User: The target is the bacterial sulfur carrier protein ThiS: MKVRVNGREESLPDGNVTLQELVETRGLVPERVVVELNLEVIPREHWPTVSLQAEDSVELVSFVGGG

The starting minibinder is: SPEKRRQLQEVKDAAADLKAAVPGVNIEEDQKEILKEVLDILMDMVGSVEEAEALMALVSRFIAIHKKKGEVNYASVLEQILGLLKTKRAILAQ

A model of the two together, with the target as the first chain:
Amino acid sequence: MKVRVNGREESLPDGNVTLQELVETRGLVPERVVVELNLEVIPREHWPTVSLQAEDSVELVSFVGGG
Amino acid sequence: SPEKRRQLQEVKDAAADLKAAVPGVNIEEDQKEILKEVLDILMDMVGSVEEAEALMALVSRFIAIHKKKGEVNYASVLEQILGLLKTKRAILAQ
């Protein structure tokens, strides 16, 4: 299936790819990331149960700095 | 500089106070979780002007969206978060 991640079209495996899996496969630290799915922020506790669909738009806003 | 570190700590303390107030706000539970996550990032993960601006842009979009929906209490807390971010950005820019 095709989705848009941070403004870029990406091909993901067909089937149930969750927001949790998307964050993990990119090596991002969950407490440093805000996820928007179709312009809605999805709380971290819901990531394991939210599956991506074709044409979804995801923004992964990652923060690296401490302090 | 010790002064810059003190100013950043004051912002962190204000953000922590706001986070402690979130459970008592009359909004949806998912909205409470989002506010706590954003405040944690503000306090612990925003270390540059660029990061402050990224979070400011996200919060500003959310204020606009949720005001249009009539979600006044949620938008009000987001505006307080935006104010703290503007202050932190200004300190980081010095």
């Amino acid at each position: 299936m095709k989705v848009r991640v941070n403004g870029r079209e990406e091909s993901l495996p067909d089937g149930n790819v969750t927001l949790q899996e998307l964050v993990e496969t990119r090596g991002l630290v969950p407490e440093r990331v805000v996820v928007e799915l179709n312009l809605e922020v999805i709380p971290r506790e819901h990531w394991p149960t939210v599956s991506l669909q074709a044409e979804d738009s995801v923004e992964l806003v990652s923060f690296v700095g401490g302090g | 500089s010790p002064e810059k570190r003190r100013q950043l700590q004051e912002v962190k303390d204000a953000a922590a106070d706001l986070k402690a107030a979130v459970p008592g706000v009359n909004i949806e539970e998912d909205q409470k979780e989002i506010l706590k996550e954003v405040l944690d990032i503000l306090m612990d993960m925003v270390g540059s002007v660029e990061e402050a601006e990224a979070l400011m842009a996200l919060v500003s979009r959310f204020i606009a969206i949720h005001k249009k929906k009539g979600e006044v209490n949620y938008a009000s807390v987001l505006e307080q978060i935006l104010g703290l971010l503007k202050t932190k950005r200004a300190i980081l820019a010095q």

All structures and binding outcomes here are computed predictions, not assay measurements.

I'm thinking about E51Y for the binder. Is it worth it?

Reply: Probably not; binding is predicted to fall sharply. E51, in binder helix 3, rests against target F63 and hydrogen-bonds to the backbone of V64 and G65. The tyrosine variant has no reliably modelled bound position, perhaps because the bulky ring cannot replace a carboxylate beside that backbone.

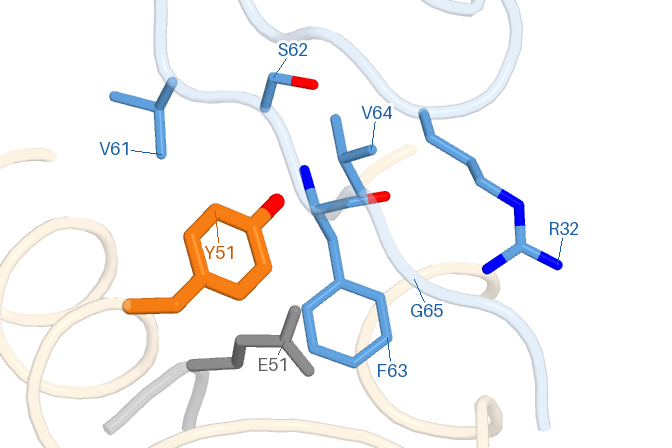
Binder change E51Y, with the old side chain gray, the new one orange, and target residues including F63, V64 and G65 blue. These views use one predicted model apiece and draw its polar contacts as dashes; the discussion ignores those that don't recur across predictions.

User: Is the M45H variant a stronger binder?

Reply: Yes, it is predicted to be much stronger. In binder helix 2, histidine keeps methionine's contact with target R32 and its backbone hydrogen bond to G65, while also reaching F63. Ring-against-ring packing may explain the gain. Elsewhere, binder D30 settles against target H46, and binder K88 loses its bond to target G67. This becomes the working design.

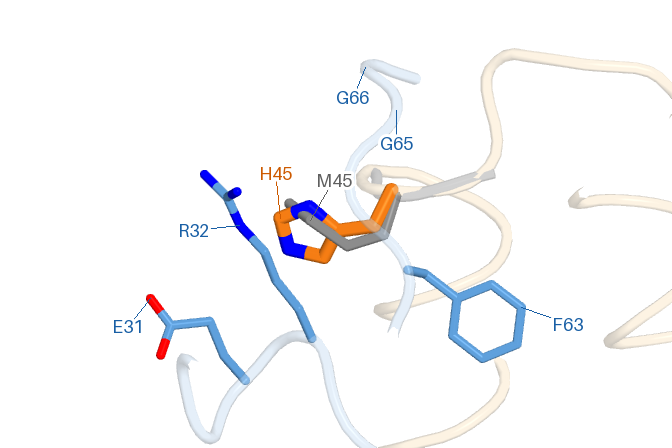
Binder change M45H beside target R32, F63 and G65.

User: After V38F, does the binder hold the target more or less avidly?

Reply: Apparently neither; predicted binding looks unchanged. V38 in binder helix 2 has no lasting target contact. Phenylalanine reaches target V34, but binder L58 and F62 lose contact with target V61 and E36, respectively, which may cancel the benefit. V38 stays.

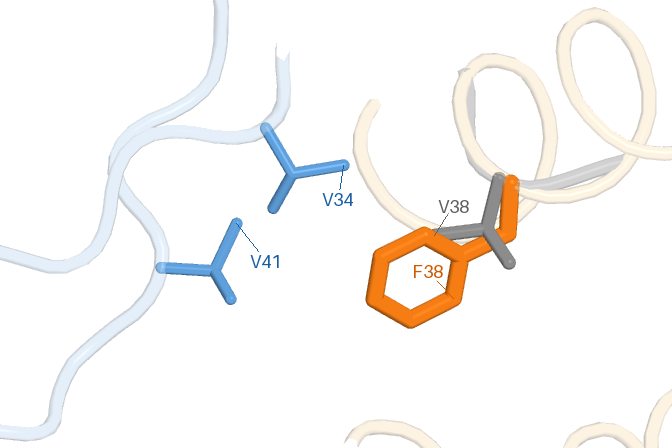
Binder change V38F with target V34 and V41.

User: Is binding diminished in the D30A variant?

Reply: Yes, it is predicted to be diminished. D30, in binder helix 2, lies against target P43 and H46 and hydrogen-bonds to H46. Alanine only grazes them and cannot make that bond. The loss seems to outweigh any relief from removing a negative charge near target E45, so D30 stays.

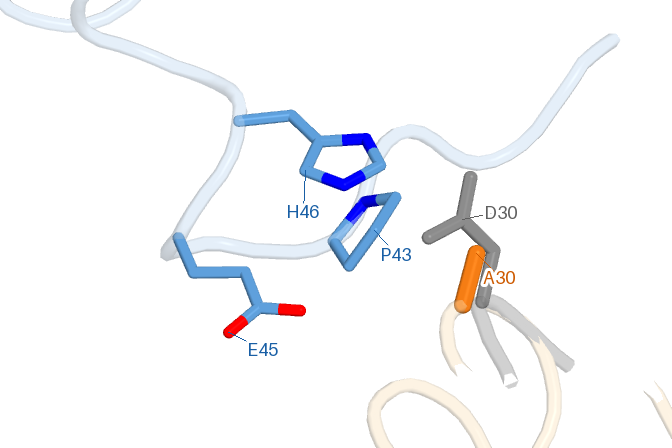
Binder change D30A near target P43, E45 and H46.

User: Would E29K help or hurt the interaction?

Reply: It is predicted to help. E29 in binder helix 2 makes no consistent contact, whereas lysine forms a salt bridge with target E45. A positive charge plausibly suits a spot where binder D30 and E33 already crowd that acidic residue. E29K joins the working design.

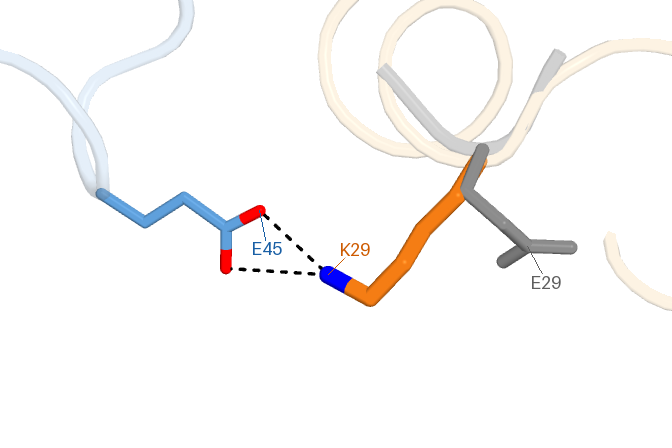
Binder change E29K with target E45.

User: Are D30I and I34L worth making together?

Reply: Probably not; a large drop in binding is predicted. In binder helix 2, L34 touches target V41 and P43 just as I34 does. Binder I30 still meets target P43 and H46, but without the hydrogen bond. Binder K29 also loses its salt bridge, although binder E33 picks up a bond to target H46. This trial cannot divide the blame, and neither change is kept.

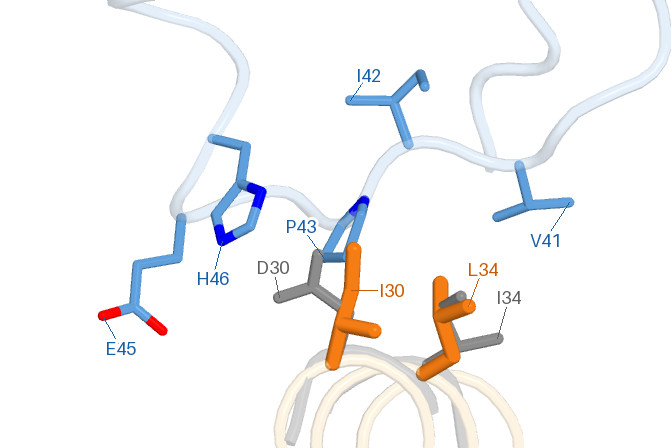
Binder changes D30I and I34L near target V41, P43 and H46.

User: Does D30N with H45E make a stronger binder?

Reply: No, it is predicted to be much weaker. Binder N30 keeps target P43 but loses H46. Glutamate at binder position 45 gains a salt bridge to target R32 but gives up F63, while binder D44 and E51 lose bonds to target G67 and G65, respectively. The new charge pair apparently cannot cover these losses. Both changes are dropped.

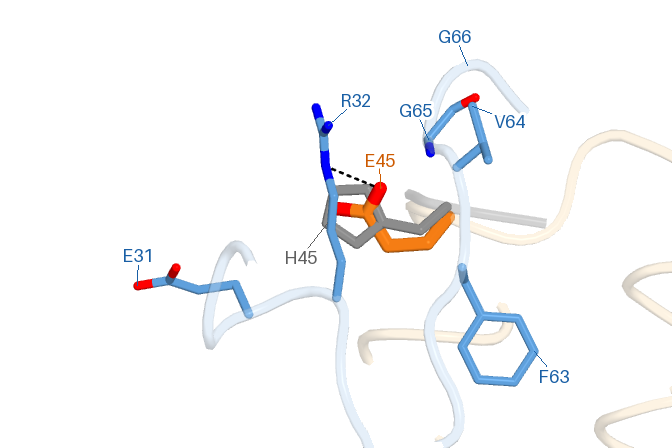
Binder change H45E beside target R32, F63 and G65.

User: After E37Y and D44A, is binding more or less avid?

Reply: Far less avid, the predictions suggest. In binder helix 2, E37 lies against target P43 and R44 and hydrogen-bonds to the R44 backbone. Tyrosine instead contacts target V33 and V34 and bonds to the backbone of P30 and V33; binder K29's salt bridge also disappears. Binder A44 retains the backbone bond to target G67, so E37Y is the likelier cause, though it is not isolated. Neither is kept.

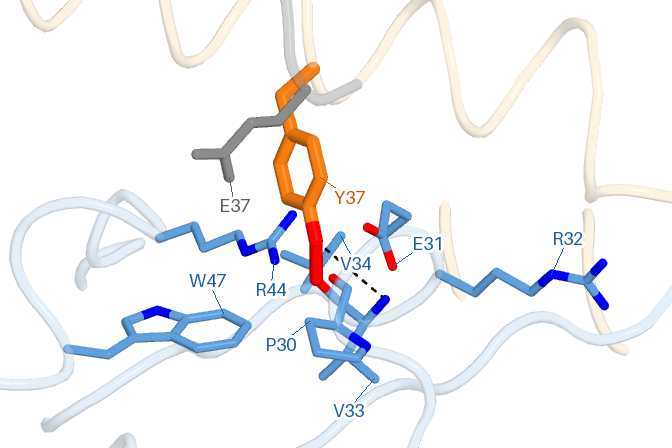
Binder change E37Y among target P30, V33, V34 and R44.

User: Is binding diminished with E51I and L58D?

Reply: Yes, greatly, according to the prediction, and no dependable bound arrangement emerges. In binder helix 3, isoleucine cannot make E51's side-chain hydrogen bonds, and aspartate puts a charge where L58 meets the hydrophobic target residues V34 and V61. Either could be responsible, and the working design takes neither.

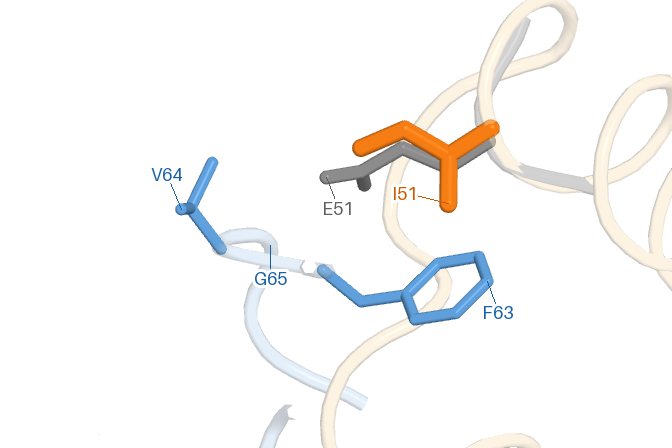
Binder change E51I, overlaid on the earlier design's pose, with target F63, V64 and G65.

User: Would D17K plus E51D help or hurt?

Reply: Neither, really; computed binding is about the same. Position 17, in binder helix 1, has no stable target contact either way. Binder D51 keeps the bond to the target G65 backbone while losing F63 and V64, which suggests that a carboxylate reaching this backbone is what matters most. The pair is not carried forward.

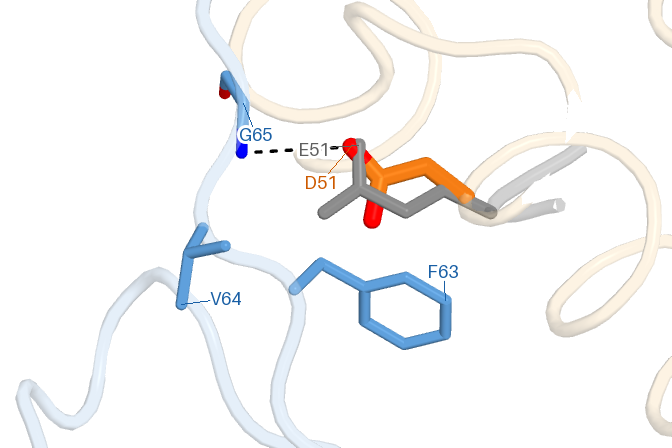
Binder change E51D with target F63, V64 and G65.

User: What about E28T? Is it worth it?

Reply: Not for binding; no change is expected. This position sits in a binder loop, where neither glutamate nor threonine steadily engages the target. E28 stays.

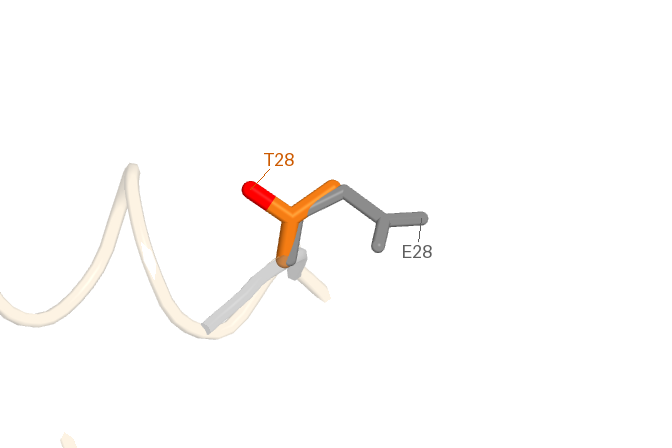
Binder change E28T, with no target residue near enough to draw.

User: Is the variant with D30I alone a stronger binder?

Reply: No, it is modelled as much weaker. Isoleucine still touches target P43 and H46 but, like alanine, lacks the hydrogen bond to H46, pointing again to that bond's importance. The contacts don't explain why its penalty is larger than alanine's. D30I could therefore account for the earlier loss alongside I34L, and D30 stays.

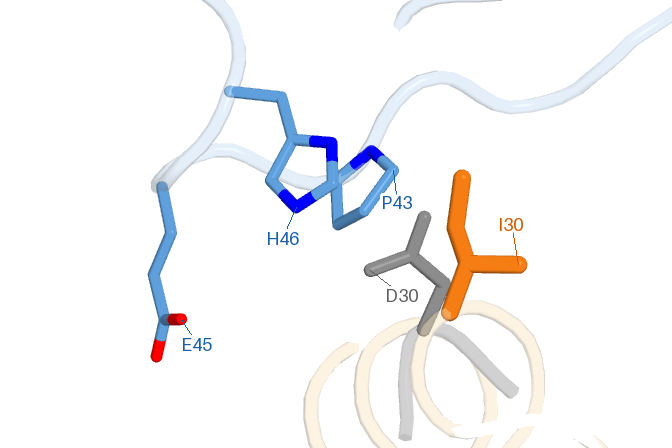
Binder change D30I near target P43, E45 and H46.

User: After E37N, does the binder bind more or less avidly?

Reply: Much less avidly, by the prediction. The shorter asparagine only brushes target P43 and R44 and loses the bond to the R44 backbone. Together with the tyrosine variant, this suggests that the site needs glutamate's particular reach and hydrogen-bond acceptor. E37 is retained.

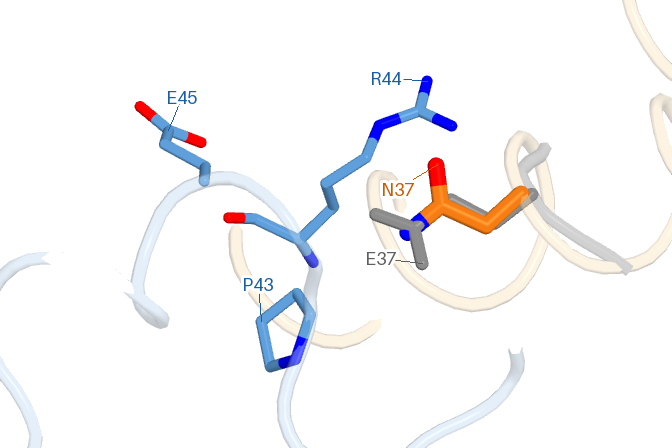
Binder change E37N beside target P43, R44 and E45.

User: Is binding diminished in the variant with E33L and F62Q?

Reply: No; it is predicted to be greatly enhanced. In binder helix 2, L33 replaces a negative charge near target E45 with packing against P43 and E45. In helix 3, F62 leans on target E36 and V41; glutamine keeps V41 and hydrogen-bonds to E36 and the L39 backbone. Binder V46 and L58 also gain contact with target F63 and E36, respectively. Less repulsion and better polar pairing may both contribute, but neither change is isolated. Both enter the working design.

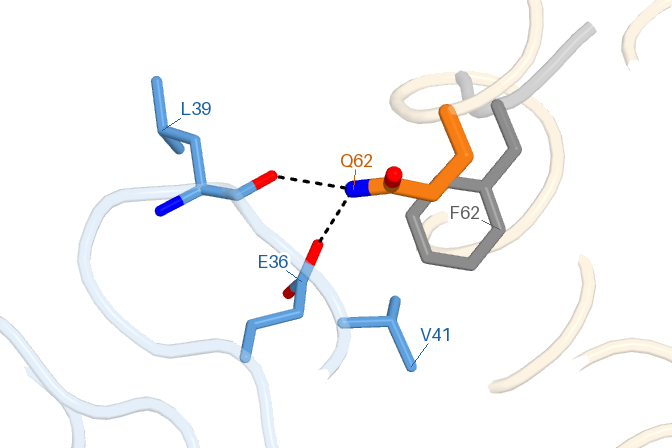
Binder change F62Q with target E36, L39 and V41.

User: Would L58Y help or hurt?

Reply: It is expected to hurt badly. Binder L58 sits against target strand residues V34, E36 and V61. Tyrosine trades V61 for V41, while binder V46 loses target F63 and binder Q62 loses its bond to target L39. The ring is probably too large to fit without disturbing its neighbours, and L58 stays.

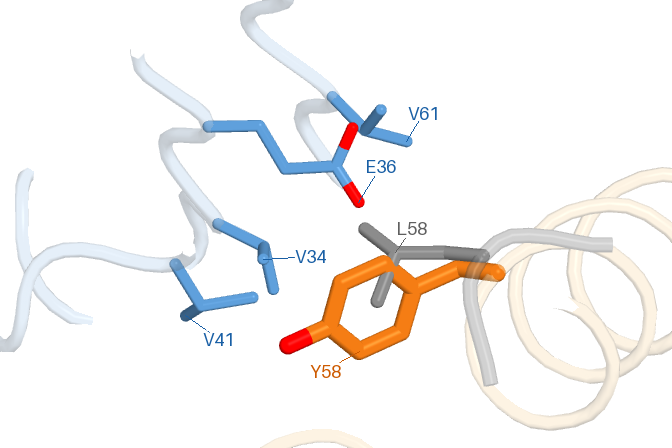
Binder change L58Y among target V34, E36, V41 and V61.

User: Is M43K together with L58I worth it?

Reply: Not for binding; little difference is predicted. Position 43, in binder helix 2, only skims target G67 with either side chain. Binder I58 keeps leucine's partners, and binder A54 gains contact with target F63. A similarly sized aliphatic residue seems acceptable at 58, but the working design stays as it is.

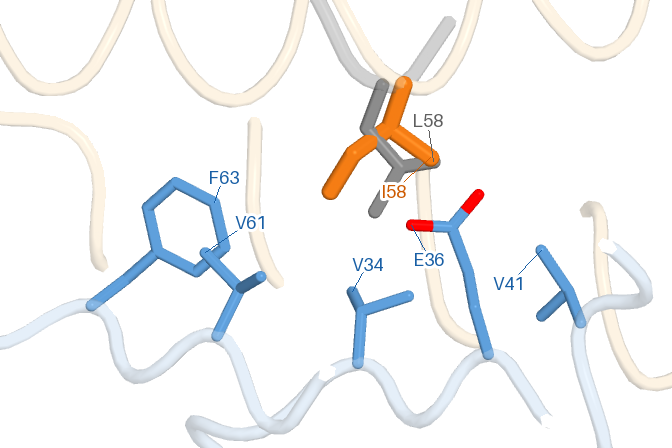
Binder change L58I with target V34, E36, V61 and F63.

User: Which design is best overall?

Reply: The one carrying E29K, E33L, M45H and F62Q, which has a confidently modelled interface and is predicted to bind far better than the start.

Its sequence is: SPEKRRQLQEVKDAAADLKAAVPGVNIEKDQKLILKEVLDILMDHVGSVEEAEALMALVSRQIAIHKKKGEVNYASVLEQILGLLKTKRAILAQ

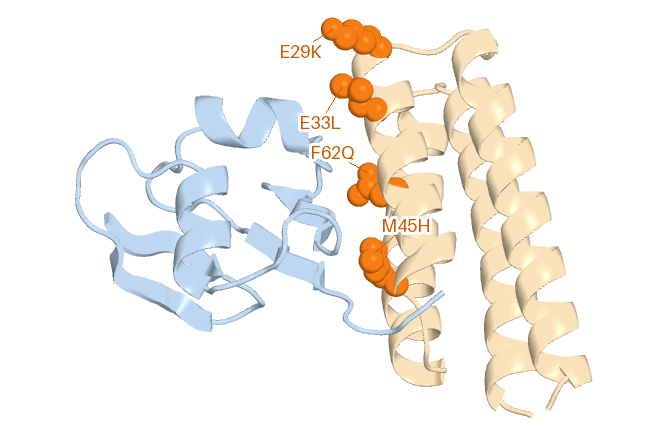
The final complex, with the target pale blue, the binder pale orange, and side chains that differ from the start as orange spheres.

User: What does this target want from a binder?

Reply: The predictions favor hydrophobic packing bordered by well-placed hydrogen bonds, mainly from binder helices 2 and 3. Binder I34 covers target V41 and P43; binder I41, V46 and L55 gather around target F63; and leucine or isoleucine at binder 58 meets target V34 and V61.

The favored polar anchors are binder D30 for target H46, binder E37 for the target R44 backbone, and an acidic residue at binder 51 for the target G65 backbone. Histidine is preferred at binder 45, beside target R32, while binder R61 and Q62 pair with target E36. Near target E45, lysine at binder 29 and leucine at 33 are favored over glutamates, although the K29 salt bridge is not evident in the final model and L33 shares its credit with Q62.

The predictions argue against nonpolar residues at binder 30, a shorter neutral side chain at 37, and bulky rings at 51 or 58. New contacts seem to offer little when they displace these anchors.